The starting design was a 64-residue minibinder of three helices, modelled against a pyridoxamine 5'-phosphate oxidase family protein from Streptosporangiales.

The target sequence was: MSPQSPASPVSRELSRDEGLRFLGNVSFGRIVFISRAMPALRLVSHAMDDDALLVGLPYDSAIASLLSQVTRVVYEADLMDAATRLGWSVVLTGRAGLVEDPRELMRARRSLRPLPGERIDVVMRIRPELVTGFDIRAAGAPG

The binder began as: MKKIEEIIKEIVSEEELDEFLIKFIHEYRAKTPGNPGWWDKAYKELQKEWRKFVEKKIKEKLKK

Here is the predicted structure of the unmutated complex.
């Protein structure tokens, strides 16, 4: 039985609020930033706190450089099926700052879901300035 | 002898570096929507385009 002659998938652009909601449905992504004038990338755990993104980071020299400078960072998370190529992706840009308030730290630690063996040495708060994204679904397929 | 990052910072502002990064990632992801393995290629392209961007800024300075 050959059940499909599949219609092309349909891509929809996400609004800012939709993107933020999608980010809340996963617990990790990729942060990209400038460290010592060069791009750096880290796979990190995240959680949403209202409209802000919380990320847990291990402490290393690239993170130390980021923490010593106020720069914007780019964050991406997605949930894409490799076989069907359906799913969503969100790219977020914002200013990153160290979370120092004890109440914020407590909330962050309860919300973050570290990967096995991952240590969360610091928590950064990223306030969204630009959010883009898309959601790809099968055309005409039942829900 | 100056390190490369010090030379880059003398030529390109932090704002310009940030704006390059932001534009690259947002645009790259928008152009690759159905590619779930996109990060491996994207990061290599970012590094390549970053080098080109910096080299262009250096050449512009040397022409003055």
């Amino acid at each position: 039985m050959s059940p499909q002659s599949p219609a092309s998938p349909v891509s929809r652009e996400l609004s800012r609020d939709e993107g933020l909601r999608f980010l809340g449905n996963v617990s990790f992504g990729r942060i990209v930033f400038i460290s010592r004038a060069m791009p750096a990338l880290r796979l990190v755990s995240h959680a949403m706190d209202d409209d802000a993104l919380l990320v847990g980071l291990p402490y290393d020299s690239a993170i130390a450089s980021l923490l010593s400078q106020v720069t914007r960072v780019v964050y991406e998370a997605d949930l894409m099926d490799a076989a069907t190529r359906l799913g969503w992706s969100v790219v977020l840009t914002g200013r990153a700052g160290l979370v120092e308030d004890p109440r914020e730290l407590m909330r962050a630690r309860r919300s973050l879901r570290p990967l096995p063996g991952e240590r969360i040495d610091v928590v950064m708060r990223i306030r969204p300035e630009l959010v883009t994204g898309f959601d790809i679904r099968a055309a005409g397929a039942p829900g | 002898m100056k390190k490369i990052e010090e030379i880059i910072k003398e030529i390109v502002s932090e704002e310009e570096l940030d704006e390059f990064l932001i534009k690259f990632i947002h645009e790259y992801r928008a152009k690759t929507p159905g590619n779930p393995g996109w990060w491996d290629k994207a990061y290599k392209e970012l590094q390549k385009e970053w080098r080109k961007f910096v080299e262009k800024k250096i050449k512009e300075k040397l022409k003055k």

Its second helix lay across the target's strands, setting L21, I22 and I25 against a hydrophobic patch around target V74, with H26 and R29 making hydrogen bonds farther along. The first and third helices flanked the target loop carrying R36 and A37. All structures and binding outcomes here were computational estimates, and none was measured. Each mutant was built on the best design so far, the template, and compared with it.

The first mutant was Y43E/L46A, in the third helix. Y43 had hydrogen-bonded to the backbone of target P39 and rested on target L41, while L46 lay against that same proline. This was a far poorer predicted binder. E43 found a salt bridge with target R42, but the binder moved, and its L21 lost hold of target F33 and I34. A new charge pair apparently could not repay the lost hydrophobic contact.

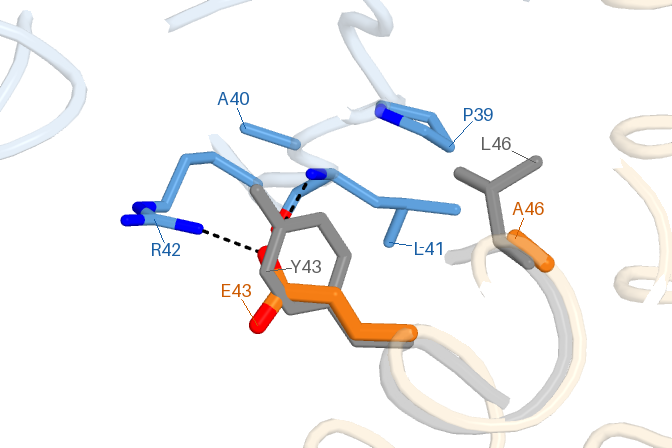
Y43E/L46A near target P39, L41 and R42, with the old binder laid onto the new pose, old side chains gray, new ones orange and target residues blue. In every panel, a dashed line is a polar contact in that particular model; the text follows the consensus of the predictions, so the two can differ.

Next came I8N/E19L/L46W. I8 had touched target A37, E19 had grazed target R72, and L46 had met target P39. Predicted binding was far poorer. The mutant could not be placed reliably, so no contacts explained the result, though a polar residue at 8 or a bulky one at 46 might have fitted badly.

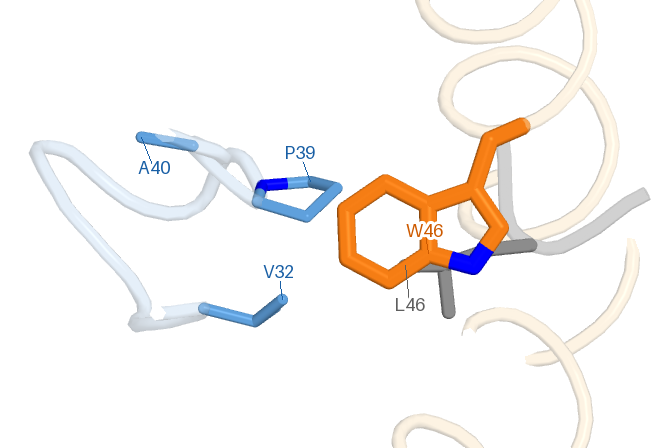
L46W beside target V32, P39 and A40.

In L17A/R29M/N35T, the leucine had covered target I34 and A37, and the arginine had formed a salt bridge with target E76 and a hydrogen bond with target S89. N35, in a loop, had no lasting contact. The mutant proved a far poorer predicted binder. A17 hardly reached target I34, M29 made neither polar bond, and binder L21 and I22 came away from target V74. Shrinking the leucine may have loosened the helix, although its effect was not isolated.

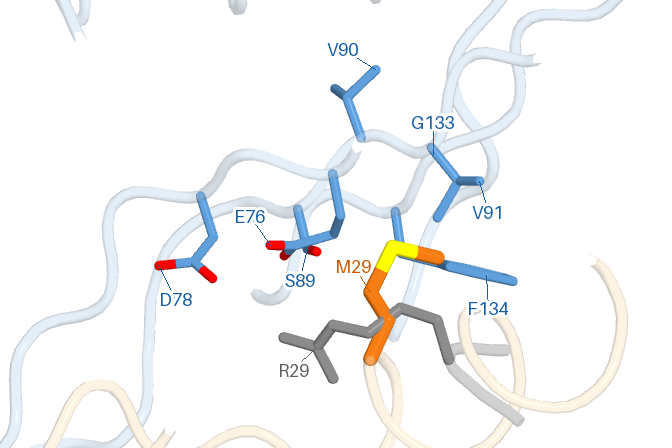
R29M among target E76, D78, S89, V91 and F134.

I8F/K9G altered the first helix, where I8 sat against target A37 and K9 brushed target R36, A37 and Q69. It gave a poorer predicted binder. Neither new residue stayed in touch with the target, and the binder settled differently. Glycine tends to destabilize helices, and the ring may have been a poor substitute for isoleucine.

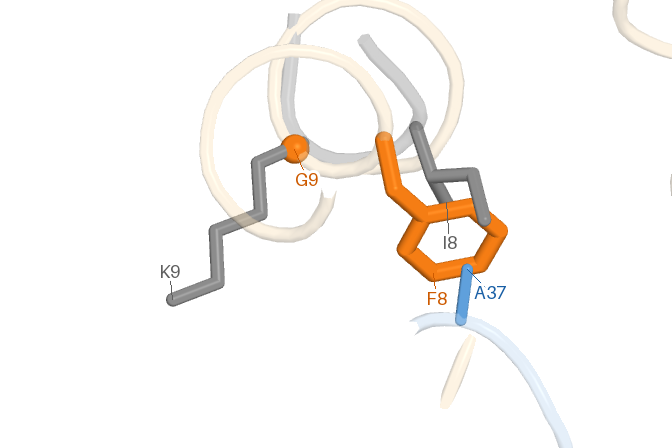
I8F/K9G near target A37, with the old binder laid onto the new pose.

E19Q/L21I/Y43A replaced a glutamate at the fringe of target R72, the leucine spanning target V32, F33, I34 and V74, and the tyrosine over target P39 and L41. The result was a poorer predicted binder. In an altered pose, I21 kept only the valines, A43 scarcely met target L41, and Q19 had no regular partner. Isoleucine branches nearer the backbone than leucine, which may have limited its reach, and losing the ring at 43 probably also mattered.

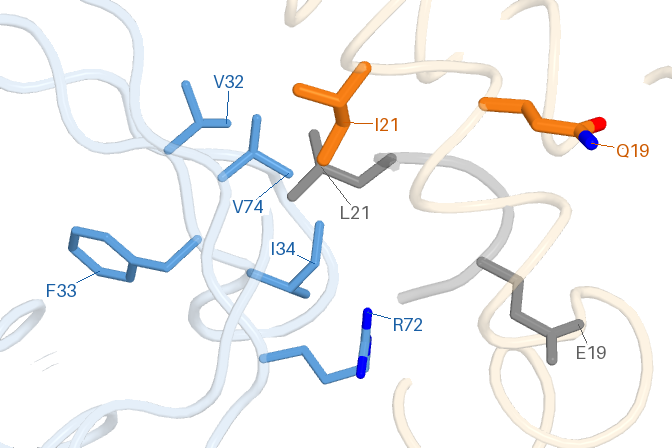
L21I/E19Q with target V32, F33, I34, R72 and V74.

E14Q/D18E changed the beginning of the second helix. E14 had only skimmed target Q69, and D18 had hydrogen-bonded to the backbone of target R72. This mutant was a better predicted binder and became the template. Q14 leaned on target I34. E18 kept the backbone bond, lay along target T71 and R72, and added a salt bridge to the arginine. Glutamate's extra carbon plausibly gave it the necessary reach, though either replacement could have contributed.

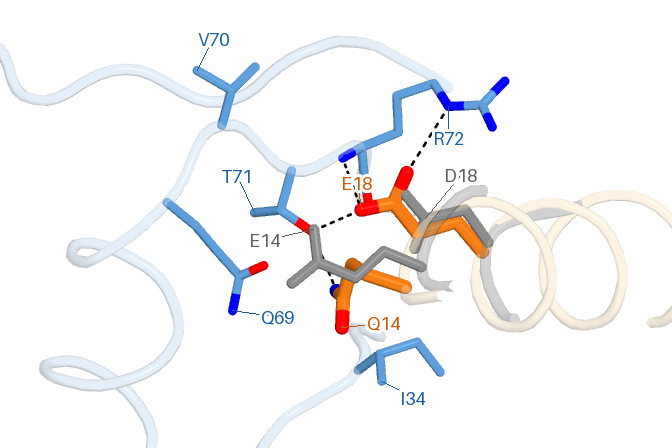
D18E/E14Q beside target I34, Q69, T71 and R72.

E18L/G34K then replaced that glutamate at target R72, along with a loop glycine whose backbone had bonded to target R85. A far poorer predicted binder emerged. L18 touched target I34 and R72 but could form neither the hydrogen bond nor the salt bridge. K34 met target M80 and F134, while binder R29 lost its salt bridges. The likely costs were the missing carboxylate and a loop deprived of glycine's flexibility.

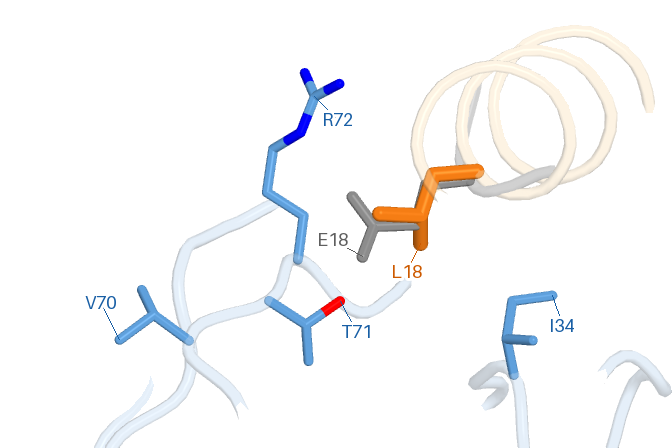
E18L with target I34, V70, T71 and R72.

K9Y/Y43W/W50Y worked on both flanking helices. K9 now lay against target R36 and A37, Y43 against target P39 and L41, and W50 against target I34, M38 and P39, with a hydrogen bond to the backbone of target A37. The combination was a better predicted binder, and all three replacements entered the template. Y9 added its own bond to that backbone, W43 spread over target P39, A40 and L41, and Y50 preserved the tryptophan's bond. Binder Q14 also gained a bond to the backbone of target I34. Aromatic side chains seemed to suit this stretch, covering nonpolar surface while reaching exposed backbone.

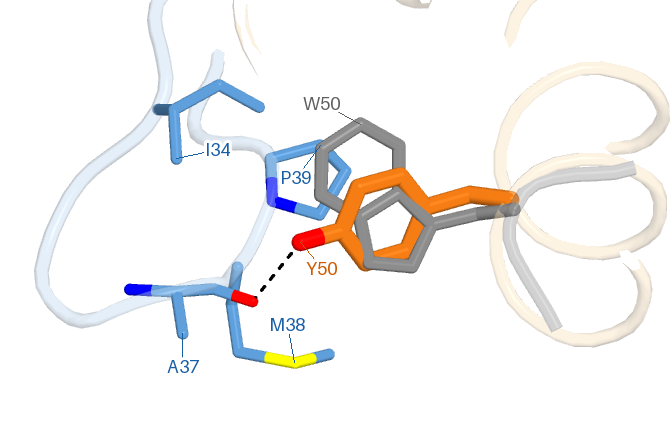
W50Y against target I34, A37, M38 and P39.

R29H/P36L/W39E followed. R29 had bonded to target E76 and S89, P36 had lightly touched target M80 and R85, and W39 had covered target R30, V32 and L41 while bonding to target E76. Predicted binding was about the same, so the template stayed. H29 kept the serine bond and nestled against target V90, V91 and F134, and L36 met target E76. E39 made little contact, but binder W38 took over target R30 and L41, perhaps compensating.

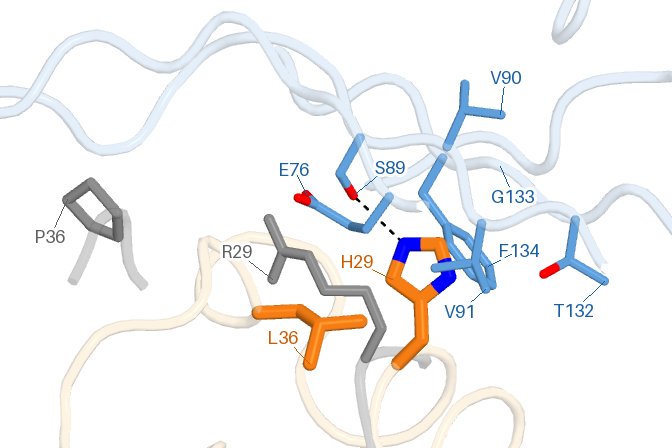
R29H/P36L near target E76, S89, V90, V91 and F134.

With L17Y/I22V/L46H, the old residues were L17 on target I34 and A37, I22 on target R72, V74 and T93, and L46, now only marginally near target V32 and P39. This made a far poorer predicted binder. Y17 traded target A37 for P39, V22 no longer reached target R72, and H46 touched target P39. Binder E18 and E19 lost their salt bridges to that arginine, and Q14 its backbone bond. The size changes probably unsettled this end of the helix.

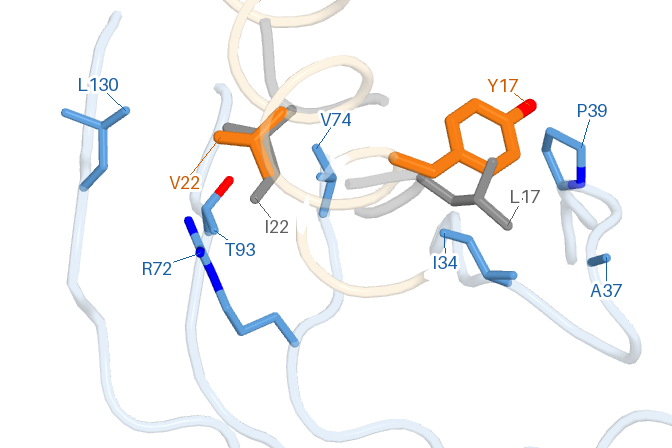
I22V/L17Y with target I34, A37, P39, R72, V74 and T93.

R29H/W39E again replaced two partners of target E76, this time keeping binder P36. It was an equally good predicted binder, roughly speaking, and was not carried forward. H29 bonded to target S89 and T132, and E39 formed a salt bridge with target R30. The binder's bonds to target E76 therefore looked dispensable, at least when other contacts stood in.

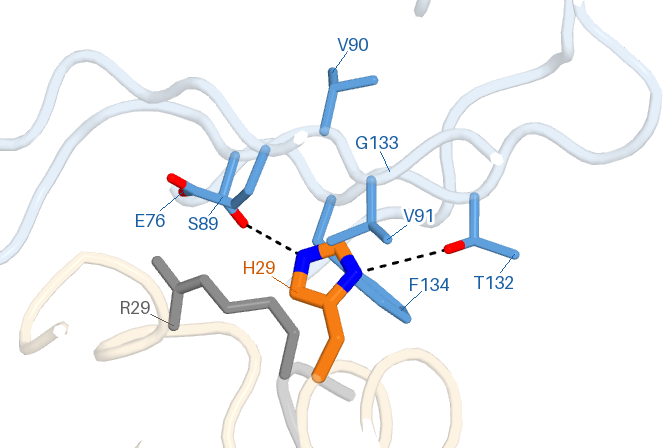
R29H among target E76, S89, V91, T132 and F134.

L17M/A30E/Y50W changed the leucine over target I34 and A37, an alanine against target F134, and the tyrosine bonded to the backbone of target A37. Predicted binding hardly moved, and the template remained. M17 kept the leucine's partners, W50 kept the backbone bond, and E30 just grazed target T132. Methionine, flexible and similar in size, apparently fitted where alanine and tyrosine may not have. Tolerance of W50 also suggested that the earlier gain owed more to positions 9 or 43.

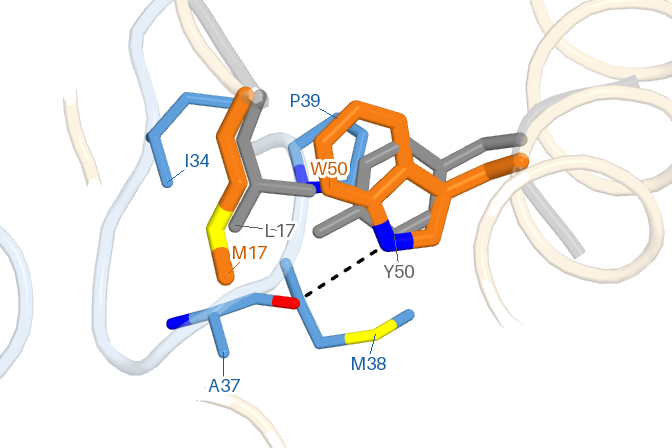
Y50W/L17M beside target I34, A37, M38 and P39.

R29H/P36L replaced the arginine paired with target E76 and the proline near target M80 and R85, leaving binder W39 intact. It was neither a better nor a poorer predicted binder, and was set aside. H29 again bonded to target S89 amid nonpolar neighbors, which seemed to offset the salt bridge, while L36 found no consistent partner.

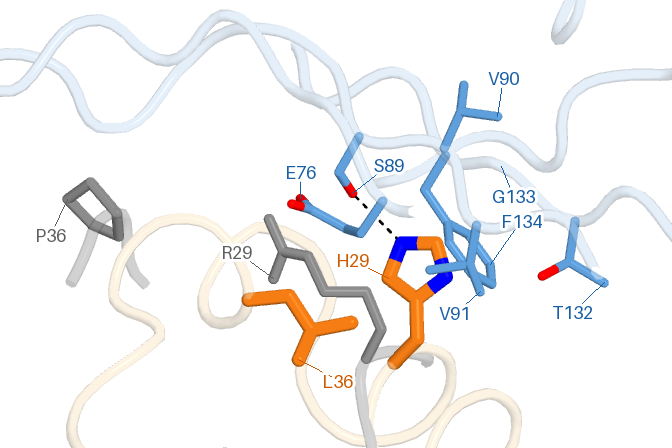
R29H/P36L with target E76, S89, V90, V91 and F134.

P36L/W38S combined that peripheral proline's replacement with removal of a tryptophan that had rested on target E76 and bonded to target D78. The mutant was a comparable predicted binder, leaving the template unchanged. S38 lost touch with the target, but L36 reached target M80 and F134, and binder R29 gained a salt bridge with target D78. This edge of the interface appeared able to rearrange.

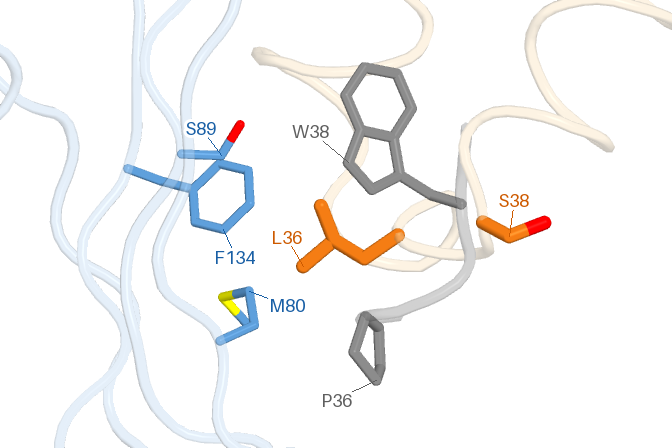
P36L/W38S near target M80, S89 and F134, with the old binder laid onto the new pose.

L17K/H26Q/W39T involved the leucine on target I34 and A37, the tryptophan over target V32 and L41, and H26, which had sat among target V91, L92 and L130 while bonding to target T93 and T132. The outcome was a far poorer predicted binder. K17 kept its neighbors but brought a charge to a nonpolar spot, Q26 retained only a faint touch on target L130, and T39 made no sustained contact. Since W39 had been replaced before at little cost, positions 26 and 17 were the likelier causes.

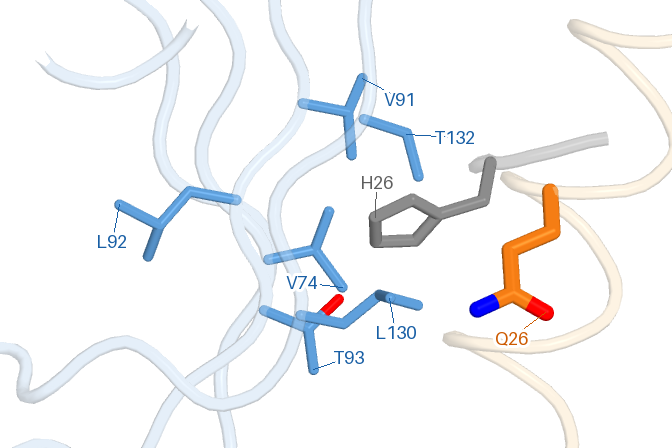
H26Q with target V91, L92, T93, L130 and T132.

R29H/A30K changed the partner of target E76 and S89 together with the alanine touching target F134. It came out as a similar predicted binder and was not adopted. H29 took up its familiar contacts and K30 still lay against the phenylalanine, suggesting that both positions allowed some variety.

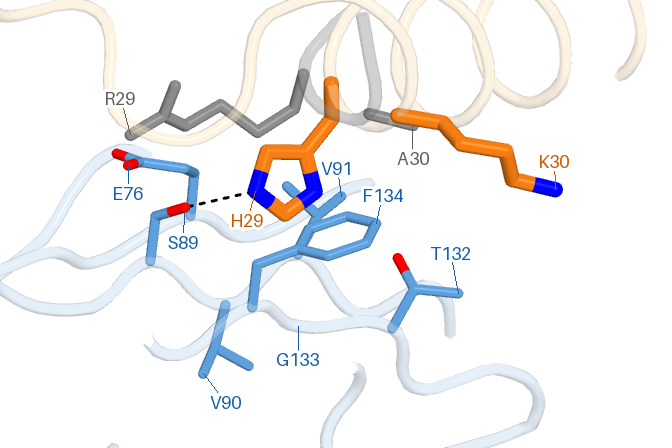
R29H/A30K near target E76, S89, V91 and F134.

The best design overall thus carried K9Y/E14Q/D18E/Y43W/W50Y, and was a far better predicted binder than the start.

Its sequence was: MKKIEEIIYEIVSQEELEEFLIKFIHEYRAKTPGNPGWWDKAWKELQKEYRKFVEKKIKEKLKK

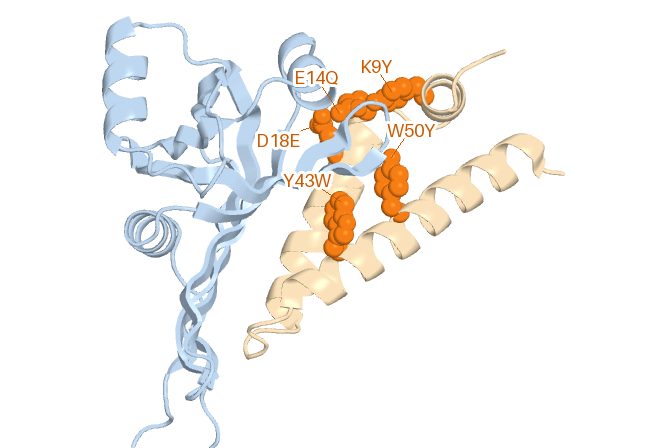
The whole final complex, with the target pale blue, the binder pale orange and the side chains that differ from the start as orange spheres.

Although replacements always came in groups, the predictions favored a consistent pattern. Along the second helix, the target wanted leucine or methionine at binder position 17, the hydrophobic L21, I22 and I25 around target V74, H26 between the target's threonines, and Q14 with E18 reaching target I34 and R72. Around target R36 to L41, they favored I8 and aromatic side chains at binder positions 9, 43 and 50. Binder positions 29, 30, 36, 38 and 39 were more forgiving, with arginine or histidine serving at 29. The changes to avoid, judging by the poorer predicted binders, were shrinking, enlarging or charging position 17, removing the acid at 18 or the ring at 26 or 43, and disturbing binder I8, G34 or L46.